Student: What is the target, and where does the binder sit?

Tutor: It is uS15c, a protein of the chloroplast's small ribosomal subunit. The site is a largely helical surface toward its C-terminus, mixing hydrophobic and charged side chains. None of this has been tested in an assay: the structures and all effects on binding are a model's predictions.

Student: The target sequence is MDKYKYIDAQLVGGNKDTGFTASQIYYLTHQISKLTSHLESHSEDYSSRRGLIKLLGKRKRLLIYLSDGDIALYAQIIKNLGIRGLKGR

The starting binder, a nanobody numbered sequentially along its chain, is QVKLEESGGGLVQAGRSLRLSCAASEHTFVDYHAGWFRQAPGKERESVAVISSDGRKISYADSVKGRFTISRDNAKKTLYLQMNSLKPEDTAVYYCAALVVTDYPYVSWGQGTQVTVSS

The two are predicted to dock like this:
Amino acid sequence: MDKYKYIDAQLVGGNKDTGFTASQIYYLTHQISKLTSHLESHSEDYSSRRGLIKLLGKRKRLLIYLSDGDIALYAQIIKNLGIRGLKGR
Amino acid sequence: QVKLEESGGGLVQAGRSLRLSCAASEHTFVDYHAGWFRQAPGKERESVAVISSDGRKISYADSVKGRFTISRDNAKKTLYLQMNSLKPEDTAVYYCAALVVTDYPYVSWGQGTQVTVSS
């Protein structure tokens, strides 16, 4: 069982908890990665493509919410999620 | 793509001050949270200070609290770091960063400016 799924279930009652929000962002990132990999070999799976768009939107909204509540944690997560920034050529 | 250019680094004696500036080329910079990071030789790049897009929320690394001040001027698309009471341990390359939030979030980095603090 995906441990991120368990963490989400345990934290559902934690309103405005920035730790809970961070866990959801990591869980969504994992799901986005899996779905992206699936779509690389199943490009015609329009249902999964729509699902990916929904997950991306949800993660973005949670990142924005986190930035209002804990800017230090937000910066750490953005750095961790973004393995590449813009670099010199 | 947000292009960032740092300035104000140099060689200074311990106890002295420096002010770093970071100019952004794109208007979208004012919509993003931003920060200063630093990297000493052989170490991971670490957060020094972070400031929200509107300038109202700020966080500092414990090692710089009370000595460094981050600020921004959104009309000028510029980020600042005032570094007081500098220590040799502050020696590093300092990077301006925009914390870009899109479907695939990432950090946009400047080229970096060297700060060297001699005893």
């Amino acid at each position: 069982m995906d441990k991120y799924k368990y963490i989400d279930a345990q934290l559902v009652g934690g309103n405005k908890d920035t730790g809970f929000t961070a866990s959801q962002i990591y869980y969504l990132t994992h799901q986005i990665s899996k779905l992206t990999s699936h779509l690389e070999s199943h490009s015609e799976d329009y249902s999964s493509r729509r699902g990916l768009i929904k997950l991306l939107g949800k993660r973005k909204r949670l990142l924005i919410y986190l930035s209002d509540g804990d800017i230090a944690l937000y910066a750490q997560i953005i750095k961790n999620l973004g393995i590449r920034g813009l670099k010199g050529r | 793509q947000v292009k960032l250019e740092e300035s104000g680094g140099g060689l200074v004696q311990a106890g002295r001050s420096l002010r770093l500036s970071c100019a952004a080329s794109e208007h979208t910079f004012v919509d993003y949270h931003a920060g200063w990071f630093r990297q000493a030789p052989g170490k991971e790049r670490e957060s020094v200070a972070v400031i929200s897009s509107d300038g109202r929320k700020i966080s500092y690394a414990d090692s710089v609290k009370g000595r460094f001040t981050i600020s921004r001027d959104n009309a000028k698309k510029t980020l600042y770091l005032q570094m007081n009471s500098l220590k040799p341990e502050d020696t590093a390359v300092y990077y301006c960063a925009a914390l870009v939030v899109t479907d695939y979030p990432y950090v946009s980095w400047g080229q970096g400016t060297q700060v060297t603090v001699s005893s």

What holds them together at the outset?

Tutor: The binder's CDR3 lies across a hydrophobic patch that includes the target's Leu56, Leu63, Tyr74, Ile78 and Leu81. CDR1 and CDR2 gather around the target's Ile71, and the binder's framework residue Phe37 rests against the target's Lys79.

Student: The first trial changes the binder's CDR3: isoleucine in place of Leu99, arginine for Asp103, threonine for Val107 and tryptophan for Ser108. How does it fare?

Tutor: It is a large predicted loss. Leu99 originally packs against the target's Tyr74, Ala75 and Ile78, Asp103 against Leu56, and Val107 against Ile78 and Lys79. The variant cannot be placed reliably, and no single change can be blamed.

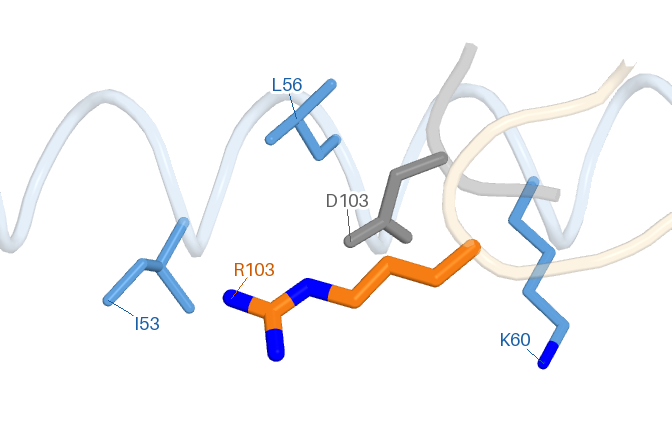
Arginine in place of Asp103 near the target's Ile53, Leu56 and Lys60, with the old side chain gray, the new one orange and target residues blue. Dashes in these pictures mark polar contacts in a single prediction; the discussion ignores those that don't recur across predictions.

Student: What about methionine in place of His33, glutamate for Lys57, phenylalanine for Asp103 and leucine for Tyr106?

Tutor: That is far inferior by the score, with no dependable pose. His33 in CDR1 starts out hydrogen-bonded to the target's Ser67, and Lys57 in CDR2 to the backbone of Asp68. Glutamate might be repelled by that aspartate, though this trial doesn't isolate the effect.

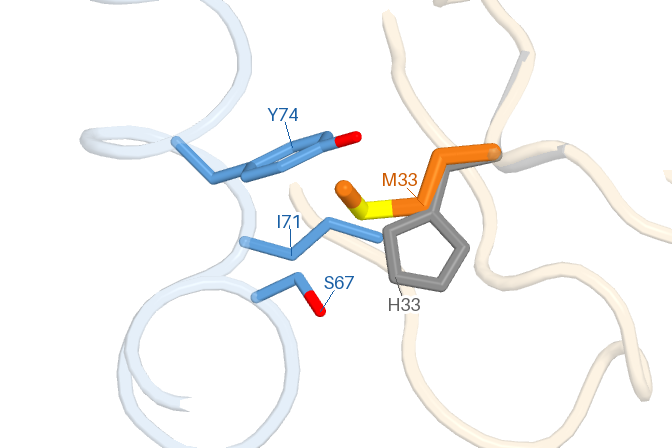
Methionine in place of His33, overlaid on the earlier pose, with the target's Ser67, Ile71 and Tyr74.

Student: In CDR1, what of serine in place of both Thr28 and Val30, tyrosine for Asp31 and serine for Ala34?

Tutor: The score is essentially unchanged. None of these positions keeps a steady hold on the target, before or after. The binder's Val101 picks up a contact with the target's Leu63, but the starting design stays.

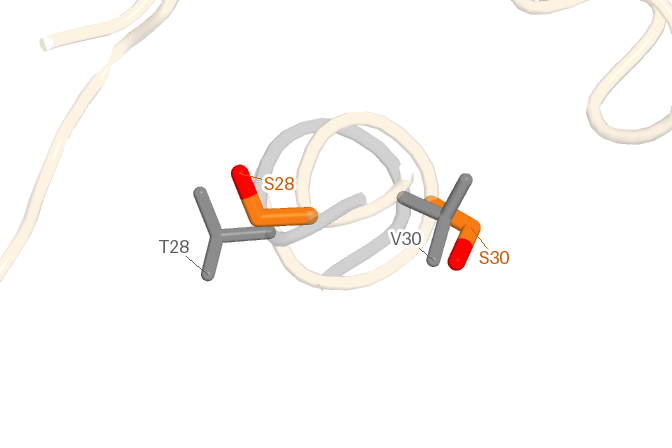
Serine in place of Thr28 and Val30, with no target residue near enough to draw.

Student: And arginine in place of Tyr104 in CDR3?

Tutor: Neither a predicted gain nor a loss, so it is set aside. Both side chains lean on the target's Leu56, suggesting that arginine's hydrocarbon stem can stand in for the ring.

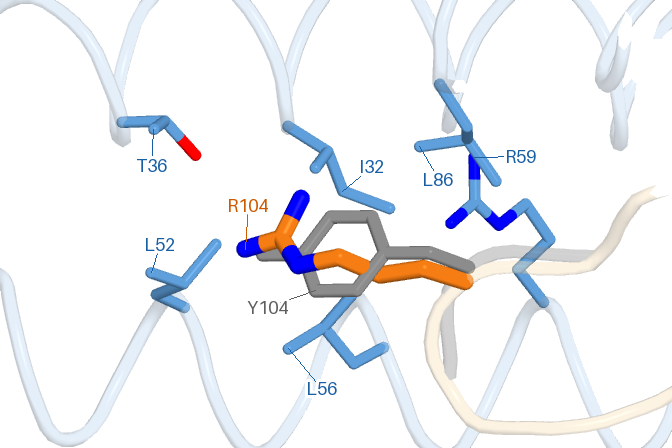
Arginine in place of Tyr104, with target residues including Leu52, Leu56 and Arg59.

Student: Next comes asparagine in place of Ser59, isoleucine for Val100, arginine for Val107 and leucine for Ser108.

Tutor: The predicted loss is large, and the binder's placement becomes uncertain. Ser59 starts against the target's Ala72, and Val107 against Ile78 and Lys79. An arginine beside that lysine could bring both crowding and repulsion, but the other changes may contribute.

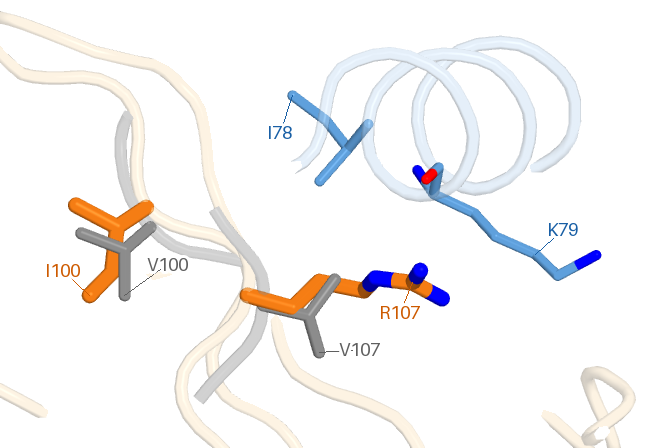
Arginine in place of Val107 and isoleucine in place of Val100, with the target's Ile78 and Lys79.

Student: Does leucine in place of Ile51 in CDR2 matter?

Tutor: It comes out level by the score and isn't kept. Either isomer only grazes the target's Ile71, so moving the branch probably alters little.

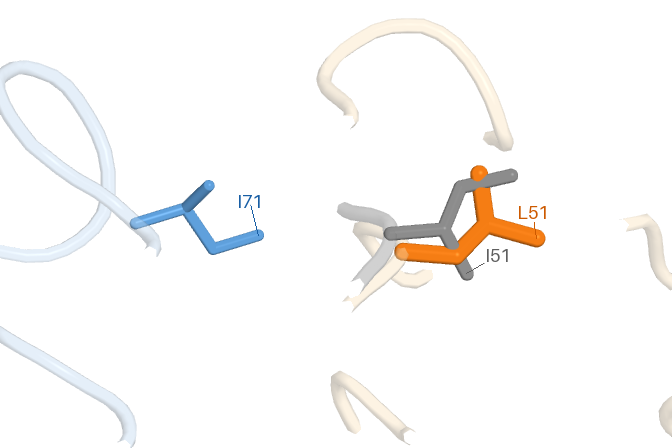
Leucine in place of Ile51, with the target's Ile71.

Student: How about leucine in place of Ser59, also in CDR2?

Tutor: By the score, it is far inferior. Serine sits against the target's Ala72, whereas the leucine variant has no trustworthy pose. A hydrophobic side chain beside alanine sounds reasonable, and the contacts leave the result unexplained.

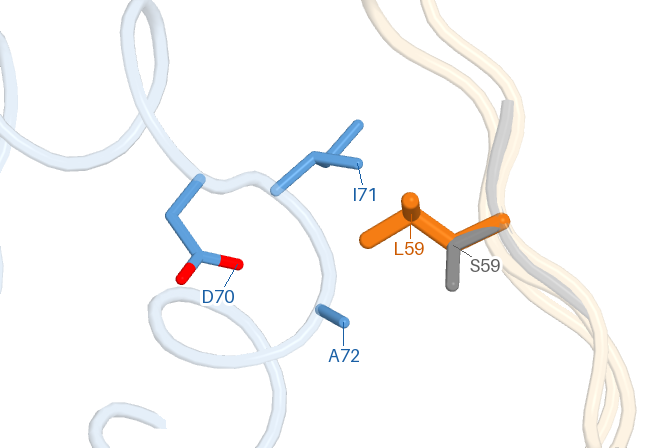
Leucine in place of Ser59, overlaid on the earlier pose, with the target's Asp70, Ile71 and Ala72.

Student: What does alanine in place of Val107 in CDR3 do?

Tutor: It brings a predicted gain and becomes the best design so far. Valine packs against the target's Ile78 and Lys79, while alanine just brushes Ile78 and Gly82. Less contact doesn't itself explain the gain, but a smaller side chain may let the loop settle more comfortably against the helix.

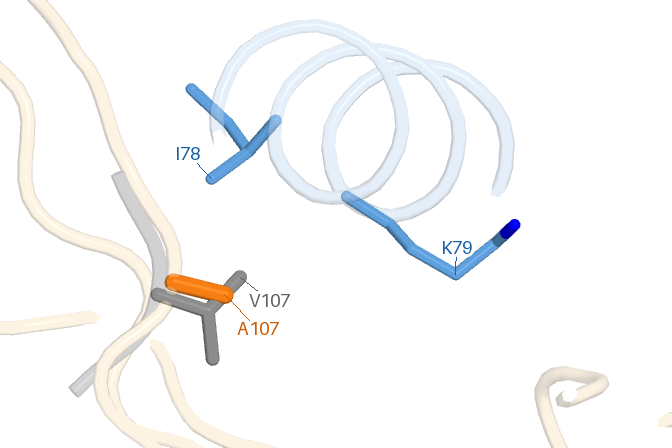
Alanine in place of Val107, with the target's Ile78 and Lys79.

Student: Keeping that alanine, what about leucine in place of Val101 in the same loop?

Tutor: This is superior by the score and is carried forward. Valine touches the target's Lys60 and Tyr74; leucine keeps Lys60 and trades Tyr74 for Leu63 and Ile64. Its longer reach onto those hydrophobic side chains seems to outweigh the loss of a backbone hydrogen bond between the binder's Leu99 and the target's Tyr74.

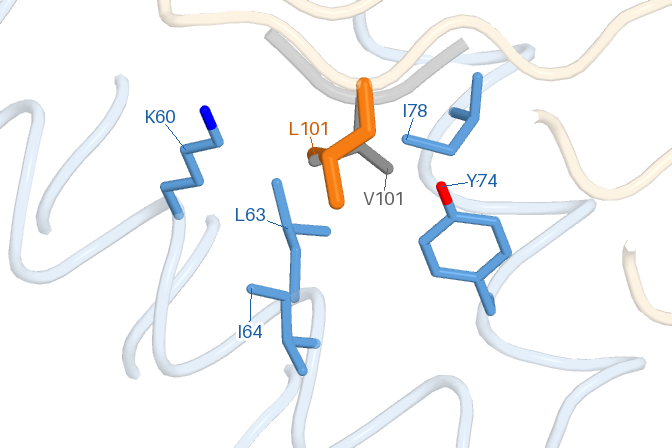
Leucine in place of Val101, with the target's Lys60, Leu63, Ile64, Tyr74 and Ile78.

Student: Now take leucine in place of Tyr32, serine for Thr102, arginine for Tyr104 and histidine for Tyr106.

Tutor: Together they give a predicted gain, and all join the best design so far. Position 104 leaves the target's Leu56, and the arginine packs on Gly88 in the terminal loop, hydrogen-bonding to its backbone. The binder's Pro105 exchanges the target's Ile78 for Arg59. Positions 102 and 106 make only glancing contact, and 32 makes no steady contact. The new bond may help, but arginine alone made no difference earlier, so the credit belongs to the set.

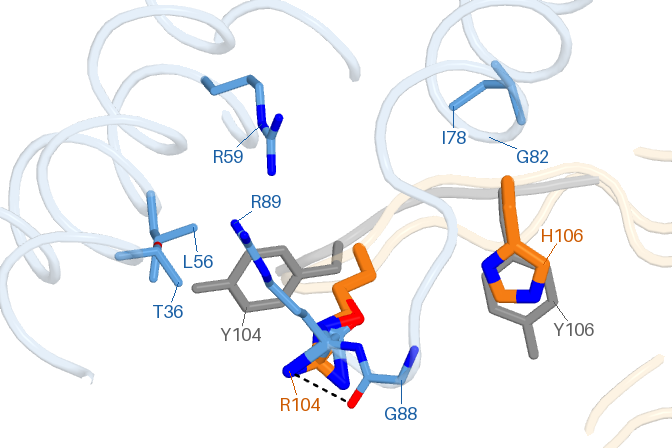
Arginine in place of Tyr104 and histidine in place of Tyr106, with target residues including Arg59, Ile78, Gly82 and Gly88.

Student: Back in CDR1, what happens with lysine in place of His33?

Tutor: A large predicted loss follows. Histidine's ring packs against the target's Ile71 and Tyr74, and with lysine no reliable pose emerges. A flexible, charged chain is probably a poor substitute for a flat ring on that hydrophobic surface.

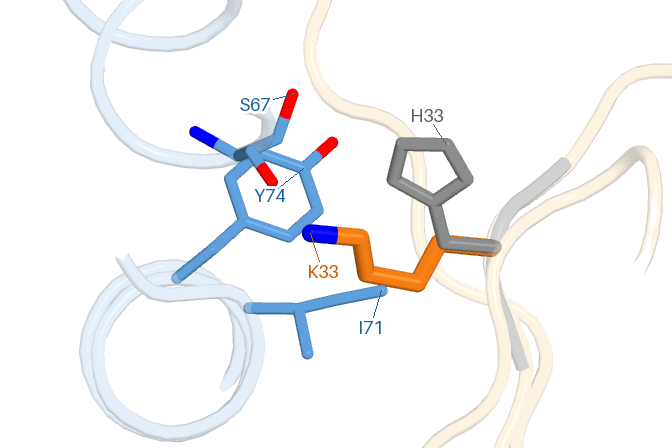
Lysine in place of His33, overlaid on the earlier pose, with the target's Ser67, Ile71 and Tyr74.

Student: And phenylalanine in place of Leu99 in CDR3?

Tutor: That variant is far inferior by the score. Phenylalanine meets the same target residues as leucine, Tyr74, Ala75 and Ile78, but the binder shifts. The ring is presumably too bulky or rigid to fit without displacing its neighbors.

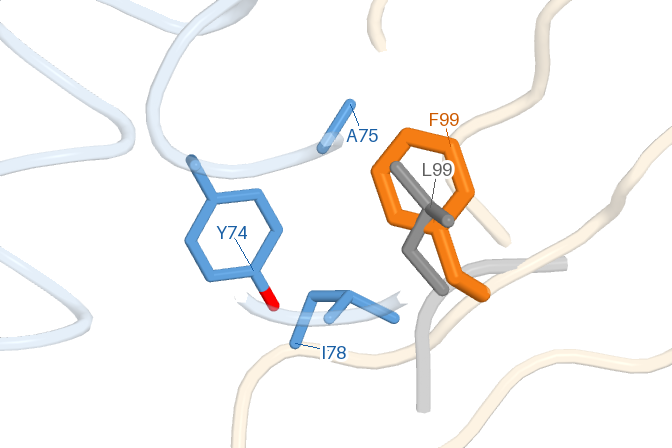
Phenylalanine in place of Leu99, with the target's Tyr74, Ala75 and Ile78.

Student: What of leucine in place of Ile58 in CDR2?

Tutor: The prediction hardly moves, and isoleucine stays. Both residues merely skim the target's Ile71, so the interface has little to notice.

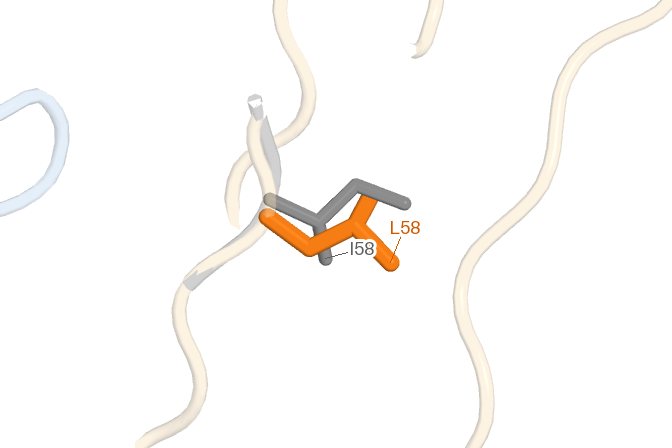
Leucine in place of Ile58, with no target residue within drawing range.

Student: Suppose we have threonine in place of Ser52, leucine for Val100, tryptophan for Asp103 and alanine for Pro105.

Tutor: The result is a large predicted loss, without a credible pose. Ser52 and Val100 are marginal contacts, but Asp103 rests on the target's Leu56, and Pro105 on Arg59, Leu63 and Leu81. Removing proline could cost both packing and loop stiffness, although its share can't be separated.

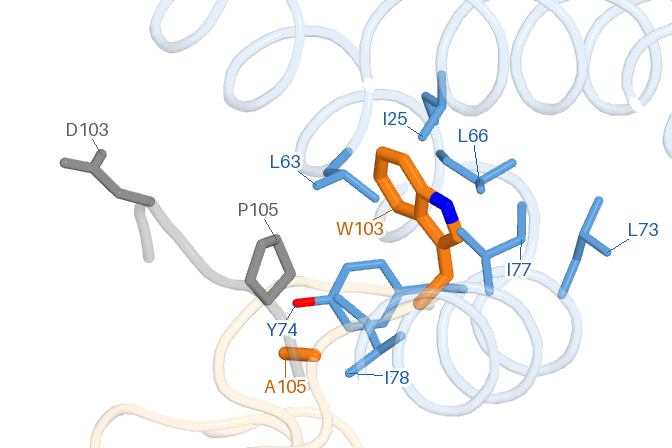
Tryptophan in place of Asp103 and alanine in place of Pro105, overlaid on the earlier pose, with target residues including Leu63, Tyr74 and Ile78.

Student: How does methionine in place of Asp103 do by itself?

Tutor: It is inferior by the score, so aspartate stays. Both pack on the target's Leu56 and keep a backbone hydrogen bond with Arg59, so the contacts don't account for it. Perhaps a negative charge suits the neighborhood of the target's Arg59 and Lys60.

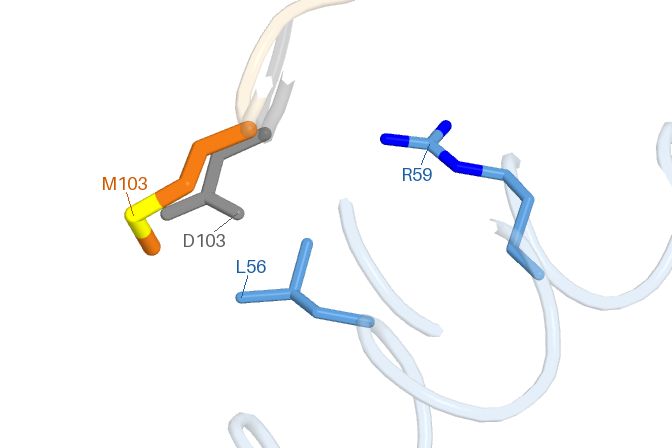
Methionine in place of Asp103, with the target's Leu56 and Arg59.

Student: What about phenylalanine in place of Ser59?

Tutor: It roughly ties with the best design so far and isn't adopted. Serine by now only brushes the target's Ile71 and Ala72, while phenylalanine packs on Ala72. Bulk alone therefore seems unlikely to explain the earlier leucine result, though the surrounding design differs.

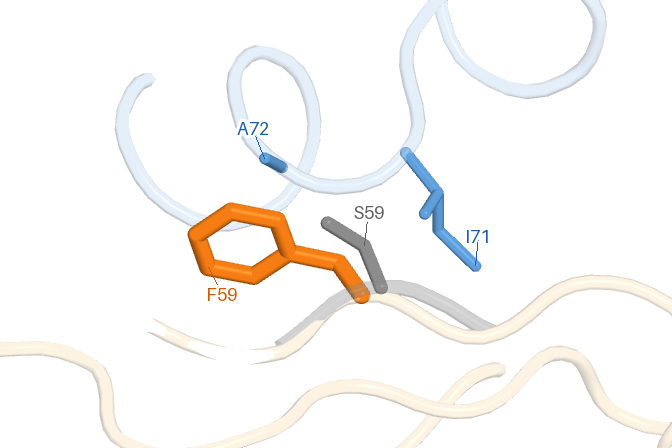
Phenylalanine in place of Ser59, with the target's Ile71 and Ala72.

Student: And isoleucine in place of Val100 in CDR3?

Tutor: No appreciable change is predicted, so valine remains. Each makes only faint contact with the target's Ile78, and the extra carbon apparently finds nothing to fill.

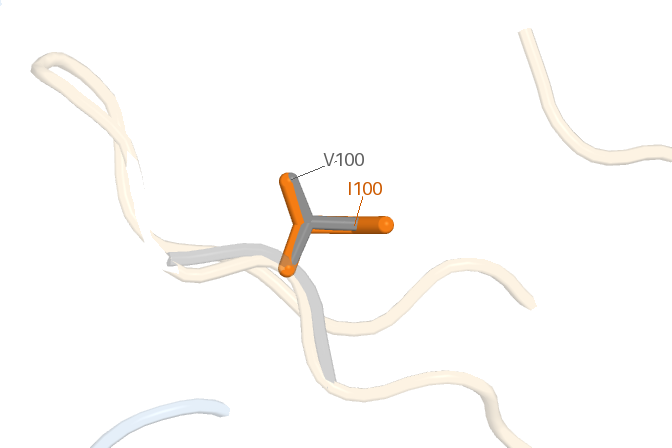
Isoleucine in place of Val100, with no target residue close enough to show.

Student: Consider valine in place of Ile51, alanine for Ser52, phenylalanine for Leu99 and arginine for Leu101.

Tutor: The score makes this far inferior, and the pose is unresolved. The CDR2 pair only graze the target's Ile71 to begin with. Phenylalanine at 99 already causes a large predicted loss alone, and arginine may add to it by putting charge where leucine packs on the target's Lys60, Leu63 and Ile64.

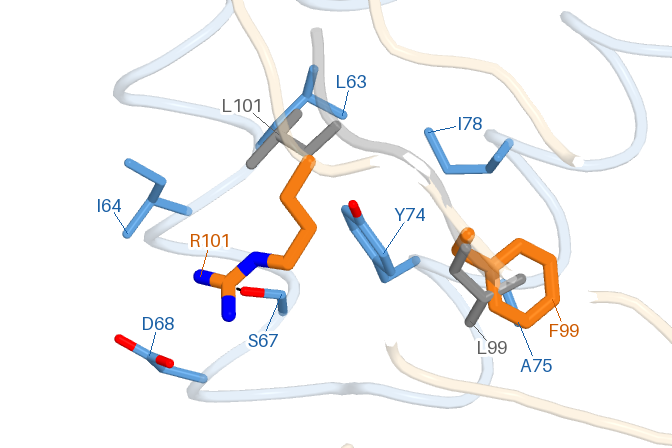
Arginine in place of Leu101 and phenylalanine in place of Leu99, with target residues including Leu63, Ile64, Tyr74 and Ile78.

Student: What about valine in place of Ser52, phenylalanine for Leu99, leucine for Arg104 and tyrosine for His106?

Tutor: This too is a large predicted loss, with no reliable placement. Leucine's side chain cannot hydrogen-bond to the target's Gly88 as arginine's can, but phenylalanine at 99 could be enough to explain the outcome.

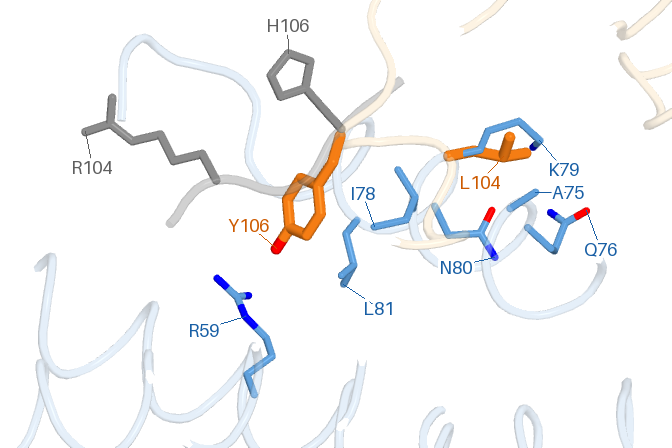
Tyrosine in place of His106 and leucine in place of Arg104, overlaid on the earlier pose, with target residues including Arg59, Ile78 and Lys79.

Student: Which design is best overall?

Tutor: The one carrying Leu32, Leu101, Ser102, Arg104, His106 and Ala107. It is far superior to the start by the score, and its interface is predicted with confidence. Its sequence is QVKLEESGGGLVQAGRSLRLSCAASEHTFVDLHAGWFRQAPGKERESVAVISSDGRKISYADSVKGRFTISRDNAKKTLYLQMNSLKPEDTAVYYCAALVLSDRPHASWGQGTQVTVSS

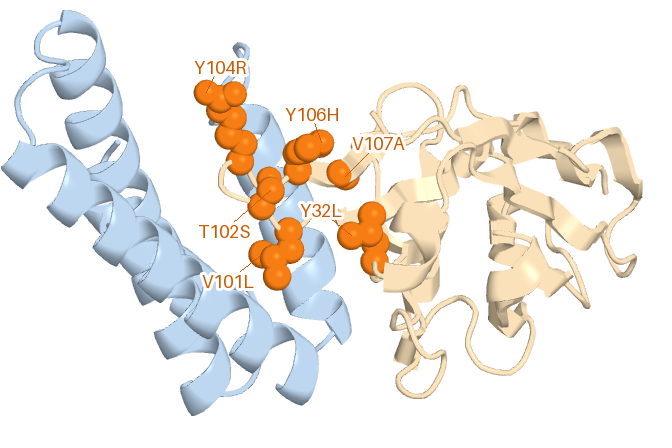
The final complex, with the target pale blue, the binder pale orange and side chains that differ from the start as orange spheres.

Student: So what does this target want from a binder?

Tutor: The predictions favor well-fitted hydrophobic packing from CDR3: leucine at 99 against the target's Tyr74, Ala75 and Ile78, leucine at 101 reaching Leu63 and Ile64, and a small residue at 107. Pro105 covers the target's Leu63 and Leu81, and the rings of the binder's His33, Phe37 and Trp109 support the interface, the first on Ile71 and Tyr74 and the others on Lys79. Val50 packs on the target's Ile71 and Ala75.

Around that core, the favored design has Asp103 near the target's Arg59, Lys57 in a salt bridge with Asp68, and Arg104 bonded to Gly88, though the last two have no individually demonstrated benefit. The predictions argue against phenylalanine at 99, lysine at 33, leucine at 59 and methionine at 103, and they offer little reward for conservative changes at the fringe positions 51, 58 and 100.